# Mutations in a minibinder for a Kaistella pyrophosphokinase

The target is 2-amino-4-hydroxy-6-hydroxymethyldihydropteridine pyrophosphokinase from Kaistella.

Target sequence: MSQHEVTLLLGSNVGNTENNIKTAIRLLEAKIGTIIARTEMITTEPVEFDSNNFFCNIAIVIKTQYSPISLLKQLKAFERLMGRSTDTSVSKIYEDRIIDIDVIFFDKISFYSTELIIPHEKHLHQREFSRRLLDELMNIKKQ

Starting binder sequence: EVLYFRFSEDVDPAQVADLAPEVKTEADRKRFYKSIKELLAKTKDPEKRAELEALLAEVKEQI

Folding the sequences together gives this model.
Amino acid sequence: MSQHEVTLLLGSNVGNTENNIKTAIRLLEAKIGTIIARTEMITTEPVEFDSNNFFCNIAIVIKTQYSPISLLKQLKAFERLMGRSTDTSVSKIYEDRIIDIDVIFFDKISFYSTELIIPHEKHLHQREFSRRLLDELMNIKKQ
Amino acid sequence: EVLYFRFSEDVDPAQVADLAPEVKTEADRKRFYKSIKELLAKTKDPEKRAELEALLAEVKEQI
């Protein structure tokens, strides 16, 4: 059976951000596929006084049998599931930002659709932290 | 709707074939067909070429 090599970028900035990332990784391994590479987690302390939330990001490579849109639907379902597991006494902002999972690369293809654009232009060209993580992954995969 | 596909020359033809579920309209099929032809043109491995030719024939039957 075909296995697709997919690069994902995970981010969290609400609640216990490191735990949110760890939980998302466990769900991905349980439901989506085998993780074959991962960066170190980047944790950034809050810059503003109005938040105790750390920003946390990681990039991973996962092997999966899902096609691009089917994968996107699964990832969006995970984002909703984790958001629903948040204590409802927390603001709606926290619920909407528990976890973000973005598809950056899917195999060695370009796939442009109304729902999904691969490679992910914003992370590749507009976000410094994303480029650092993706560069780290590239070095790991060469090993 | 899929606006286009593009493949690196070292992609596995089976991975290309696995994109078929994303191909829903006649316009999508024509784009998929064209993109596979472009990949075939730059593919040297005889086994990969044979797989891509079979896939092209299959897709063409649906156009």

All structures and changes in binding described here come from prediction, not experiment.

## Phe7→Leu and Asp18→Asn

The calculation disfavors this candidate. In the parent sequence, strand residue Phe7 rests against target Ile109, while helix residue Asp18 hydrogen-bonds to target Ser2 and His4. The candidate has no reliable modelled placement; a smaller hydrophobe or the lost charge could be responsible.

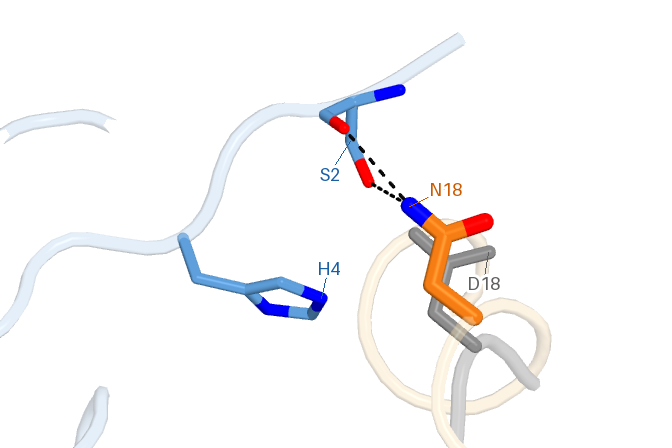
Asp18→Asn beside target Ser2 and His4, with the old side chain gray, the new one orange and target residues blue. In every panel, a dashed line is a polar contact in that particular model; the discussion ignores those that don't recur across predictions.

## Glu1→Gln and Tyr4→Glu

Predicted binding is essentially unchanged. The binder's first residue loses its backbone hydrogen bond to target Thr114. In the strand, Glu4 keeps tyrosine's packing and backbone bond with target Tyr112, suggesting that this pairing needs no aromatic ring from the binder.

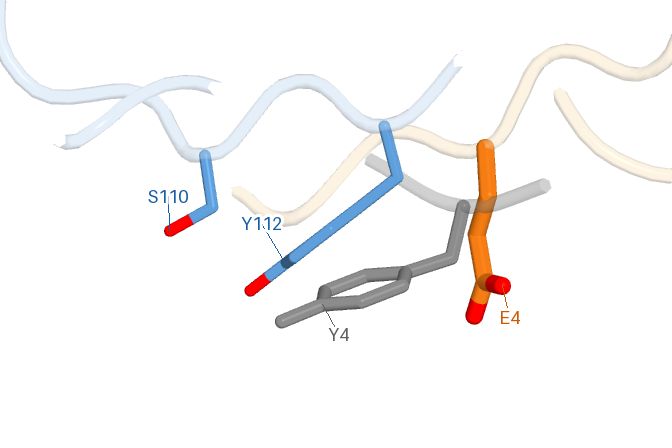
Tyr4→Glu near target Ser110 and Tyr112.

## Tyr4→Asn and Phe7→Pro

This pair is strongly disfavored by the calculation. Both mutations fall in the binder strand, where the old residues meet target Tyr112 and Ile109, and no dependable complex emerges. Proline restricts the backbone and lacks an amide hydrogen, so it may distort the strand, though asparagine could contribute.

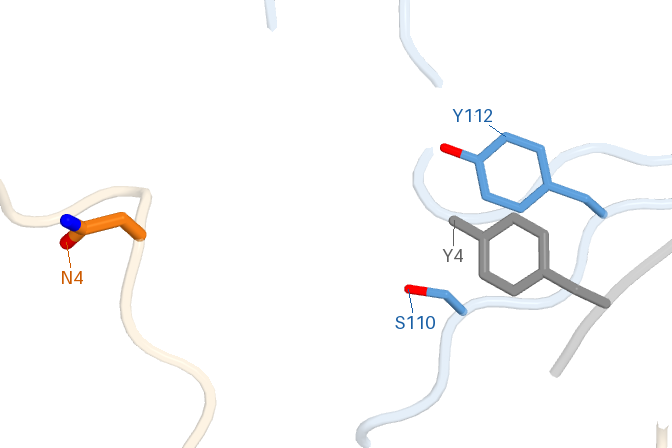
Tyr4→Asn laid onto the parent's pose, near target Ser110 and Tyr112.

## Glu1→Arg, Phe5→Val and Gln15→Tyr

The calculation weighs heavily against this candidate, and its position on the target is uncertain. Besides altering the terminus, it removes the strand's Phe5 ring from target Phe111 and the helix's Gln15 amide from hydrogen bonds with target Asp107 and the Gln3 backbone. Either loss could matter.

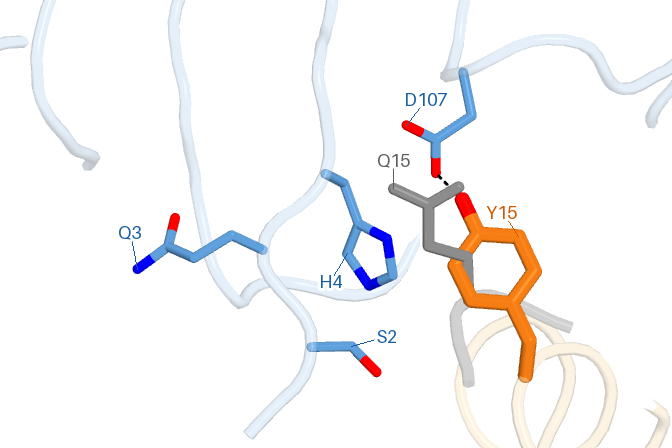
Gln15→Tyr among target Ser2, Gln3, His4 and Asp107.

## Leu3→Phe and Asp18→Leu

The calculation is indifferent to these mutations. Binder Phe3 gives up leucine's backbone bond to target Tyr112 and leans on target Ser113. Binder Leu18 replaces aspartate's hydrogen bonds with packing against target Ser2, Gln3 and His4. The new packing may offset the lost bonds, and a charge at position 18 appears dispensable here.

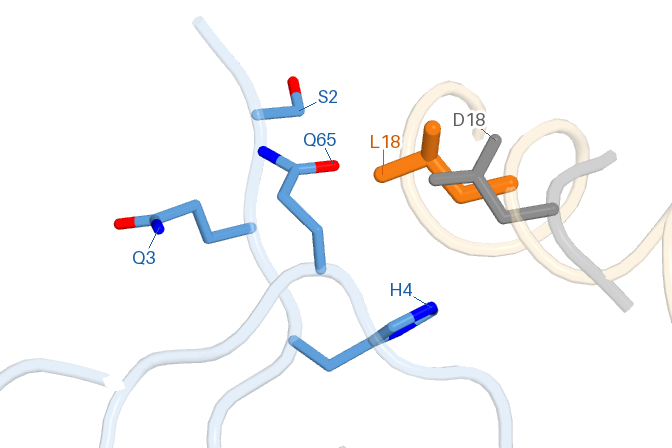
Asp18→Leu near target Ser2, Gln3, His4 and Gln65.

## Glu1→Ser, Arg6→Leu and Gln15→Leu

These mutations are disfavored by the calculation, which yields no trustworthy binding geometry. Binder Glu1 and Arg6 make backbone bonds to target Thr114 and Ser110, which other residues could in principle supply. Leucine cannot reproduce the side-chain hydrogen bonding of binder Gln15, making that mutation a plausible but unproven cause.

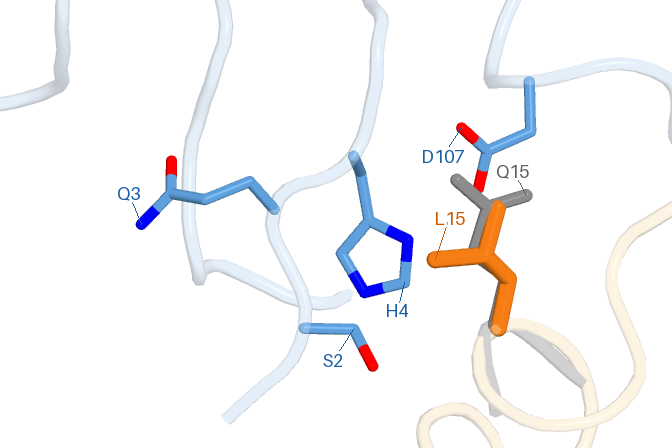
Gln15→Leu among target Ser2, Gln3, His4 and Asp107.

## Tyr4→His and Asp10→Asn

This candidate comes out about level with the parent sequence. Binder His4 preserves the backbone bond and packing with target Tyr112. Neutral Asn10, in the binder loop, loses aspartate's salt bridge to target Lys108 and makes no lasting contact, so that bridge seems to contribute little.

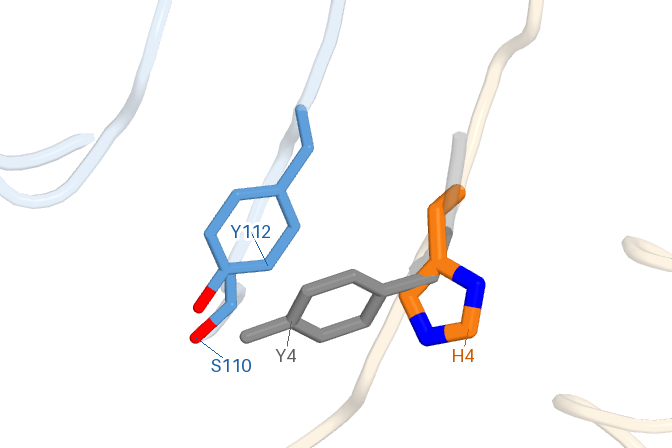
Tyr4→His near target Ser110 and Tyr112.

## Ser8→Gln and Asp12→Thr

The calculation favors this candidate, which becomes the parent sequence. Loop residue Gln8 retains serine's backbone bond and packing with target Lys108, and binder position 12 makes no steady contact before or after. Nearby, binder Val11 now packs against target Lys108 and Ile109, although Gln15 loses its bond to target Gln3. A better-seated loop may explain the gain, but neither mutation can be credited alone.

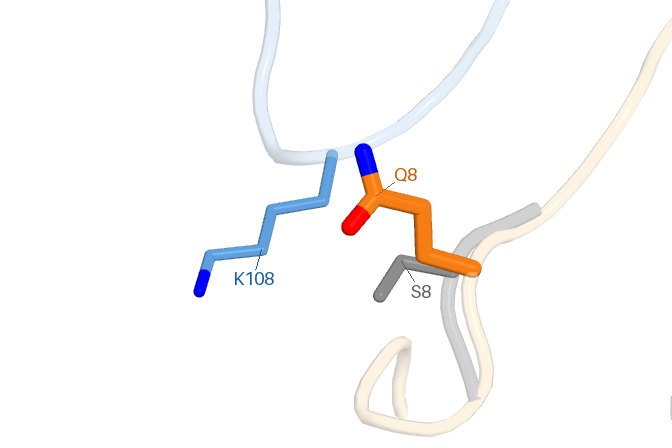
Ser8→Gln beside target Lys108.

## Gln8→Arg and Val11→Arg

The double mutation is sharply disfavored by the calculation, with no credible docked structure. Both original loop residues touch target Lys108, and Val11 also meets target Ile109. The arginines may be repelled by the lysine, and a long, charged side chain is a poor substitute for valine against isoleucine.

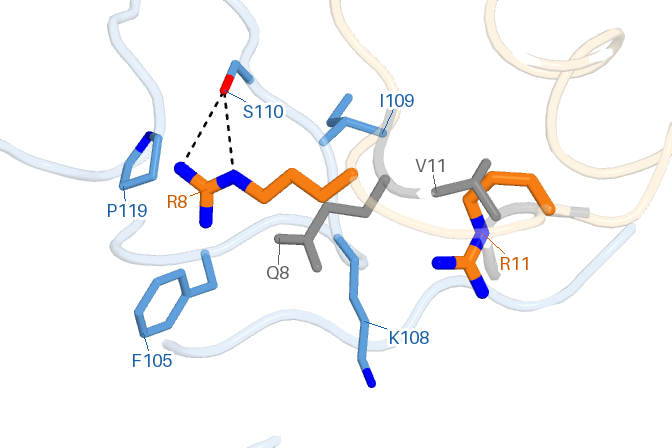
Gln8→Arg and Val11→Arg near target Lys108, Ile109 and Ser110.

## Val2→Glu and Gln8→Asp

Favored by the calculation, this pair is carried forward. Binder Asp8 keeps the backbone bond and packing with target Lys108, and its negative charge may complement the lysine, although no salt bridge between them appears. Binder Glu2 leaves valine's place against target Phe111 and only grazes Tyr112 and Ser113. Binder Leu3 now packs against target Phe111 and Ser113, while the backbone bonds from binder positions 1 and 3 disappear.

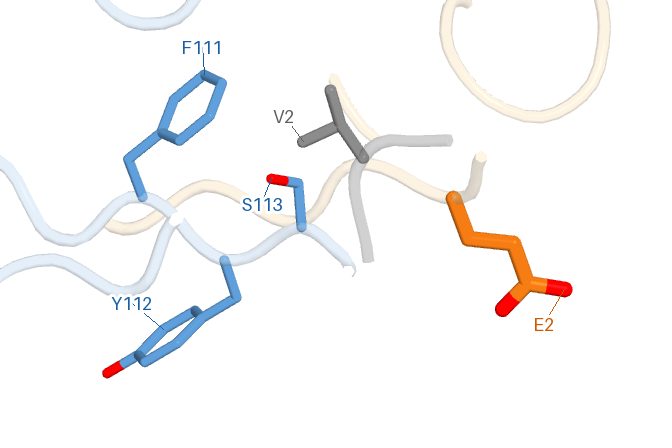
Val2→Glu near target Phe111, Tyr112 and Ser113.

## Tyr4→Ile and Asp8→Ser

Here the calculation strongly disfavors the candidate. Binder Ile4 meets target Tyr112 as tyrosine does. Binder Ser8 keeps the backbone pairing with target Lys108, but exchanges aspartate's packing for a further hydrogen bond to that backbone. These modest differences do not explain so large a decline, though the lost charge might.

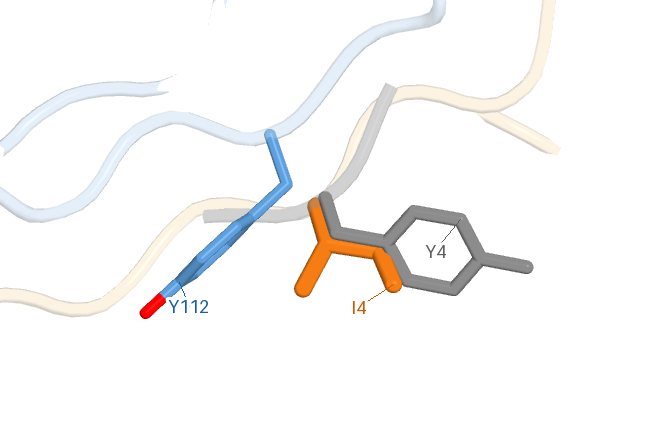
Tyr4→Ile beside target Tyr112.

## Val11→Phe, Asp18→Tyr and Glu22→Phe

This combination is heavily disfavored by the calculation and cannot be placed with assurance. Large rings replace binder Val11, against target Lys108 and Ile109, and Asp18, against target Ser2 and His4. Another replaces the helix's Glu22, which hydrogen-bonds to target Ser67 and the backbone of Ile69 and Ser70. Crowding and lost polar contacts are both possible causes.

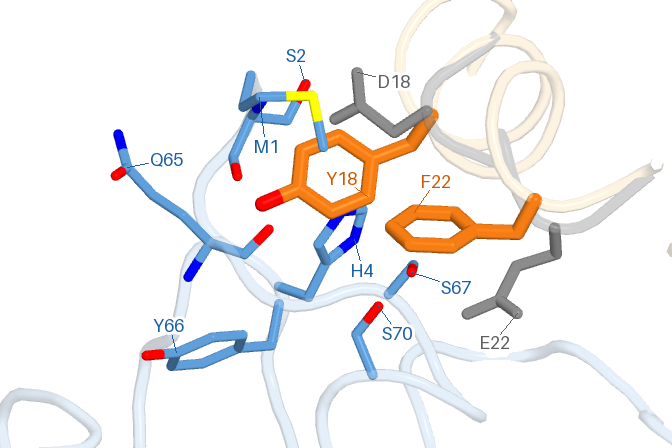
Asp18→Tyr and Glu22→Phe laid onto the parent's pose, near target Ser2, His4, Ser67 and Ser70.

## Leu3→Ile and Asp8→Ser

The calculation again disfavors the candidate by a wide margin. Binder Ile3 keeps leucine's contact with target Phe111 but not Ser113. Binder Ser8 still pairs and packs with target Lys108, yet binder Asp10 loses its salt bridge there and Asp18 its bond to target His4. Asp8→Ser now accompanies two large declines, which casts suspicion on it without isolating it.

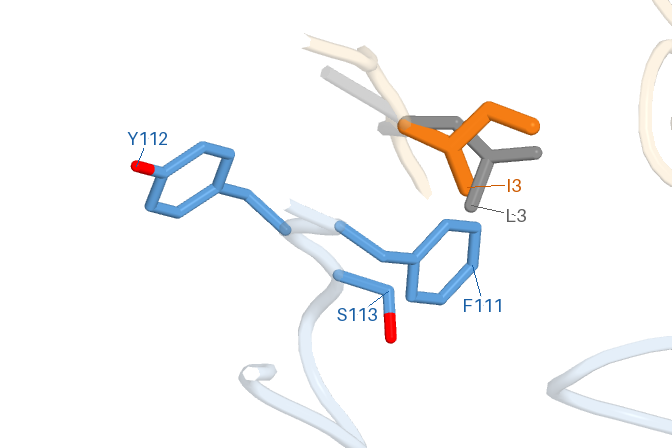
Leu3→Ile near target Phe111, Tyr112 and Ser113.

## Tyr4→His, Val11→Glu and Glu22→Leu

These mutations are strongly disfavored by the calculation, leaving the complex ill defined. Binder His4 was tolerated earlier, so the others are likelier causes. Glu11 puts a charge where valine meets target Ile109. Leu22 cannot accept glutamate's hydrogen bonds at the start of the target's Pro68–Ser70 helix, where exposed backbone amides suit a carboxylate.

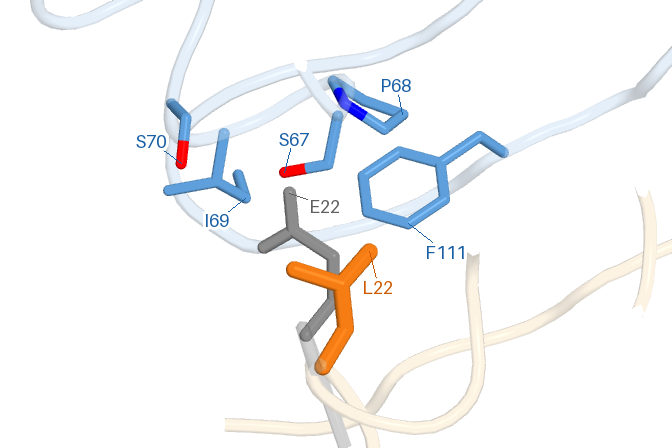
Glu22→Leu near target Ser67, Pro68, Ile69 and Ser70.

## Leu3→Ile, Tyr4→Ile and Pro21→Lys

This candidate is favored by the calculation and becomes the parent sequence. Binder Ile3 and Ile4 maintain contact with target Phe111 and Tyr112, respectively. In the helix, Pro21 has no steady partner, whereas Lys21 hydrogen-bonds to the backbone of target Gln65 and lies against Ser67. Removing proline may also regularize the helix.

Binder Phe5 gains packing with target Ile109, and Leu19 with target His4 and Phe106, while Asp10 loses its salt bridge and Val11 leaves target Ile109. Both isoleucines previously fared badly alongside Ser8, which further implicates the serine, although Lys21 could be compensating for them.

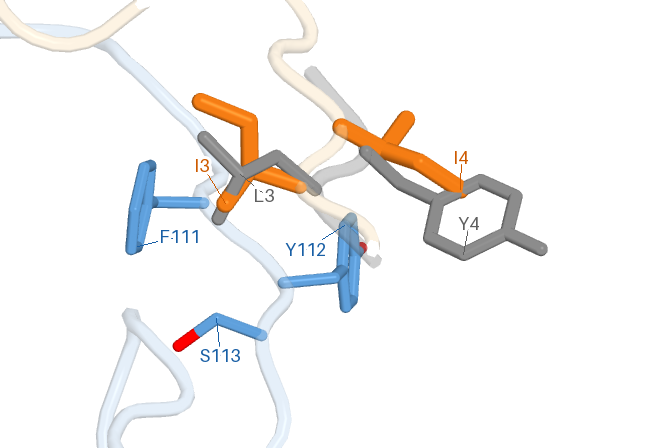
Leu3→Ile and Tyr4→Ile near target Phe111, Tyr112 and Ser113.

## Glu2→Val, Asp8→Gln and Leu19→Tyr

The calculation neither favors nor disfavors this candidate. Binder position 2 remains peripheral, and Gln8 keeps aspartate's contacts with target Lys108, so a charge there seems nonessential. Helix residue Tyr19 retains leucine's packing against target His4, Pro68, Phe106 and Ile109 and adds a hydrogen bond to Asp107. Binder Lys21 loses its contacts, possibly cancelling any gain, and the parent sequence stands.

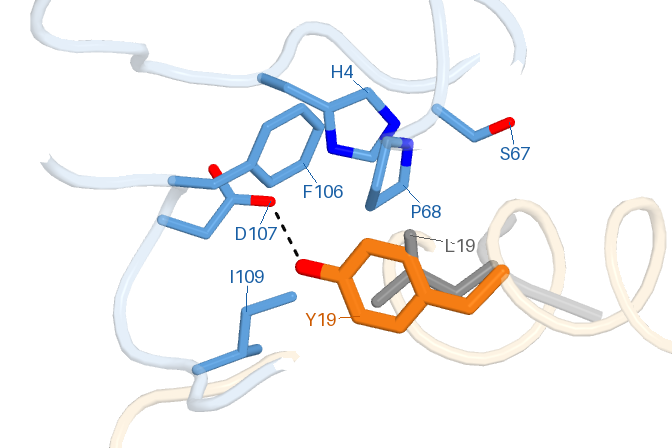
Leu19→Tyr among target His4, Pro68, Phe106, Asp107 and Ile109.

## What the target wants from a binder

The best design carries Val2→Glu, Leu3→Ile, Tyr4→Ile, Ser8→Asp, Asp12→Thr and Pro21→Lys. The calculation favors it greatly over the start and models its interface with confidence.

Final binder sequence: EEIIFRFDEDVTPAQVADLAKEVKTEADRKRFYKSIKELLAKTKDPEKRAELEALLAEVKEQI

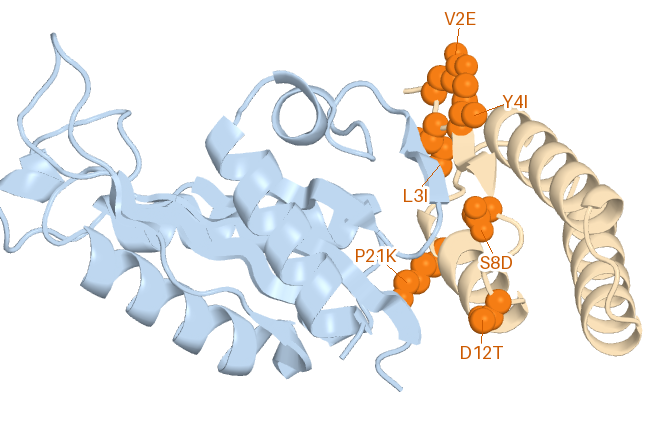
The final complex, with the target pale blue, the binder pale orange and side chains that differ from the start as orange spheres.

The predictions favor backbone pairing of binder positions 4, 6 and 8 with target Tyr112, Ser110 and Lys108. Position 4 accepts varied side chains, while position 8 does best with aspartate or glutamine. Hydrophobic binder residues Ile3, Phe5 and Phe7 cover target Phe111 and Ile109, and leucine or tyrosine at position 19 reaches target Pro68 and Phe106.

On the binder helix, the favored designs keep Gln15 bonded to target Asp107, Asp18 against target His4 (where leucine is also tolerated) and Glu22 capping the target helix beyond Ser67. Lys21 adds a contact with target Gln65.

Because mutations come in groups, the warnings are inferences. The predictions argue against proline in the binder strand, smaller residues at positions 5 and 7, serine or arginine at 8, bulky or charged replacements for Val11, and hydrophobic or aromatic replacements for Gln15 and Glu22.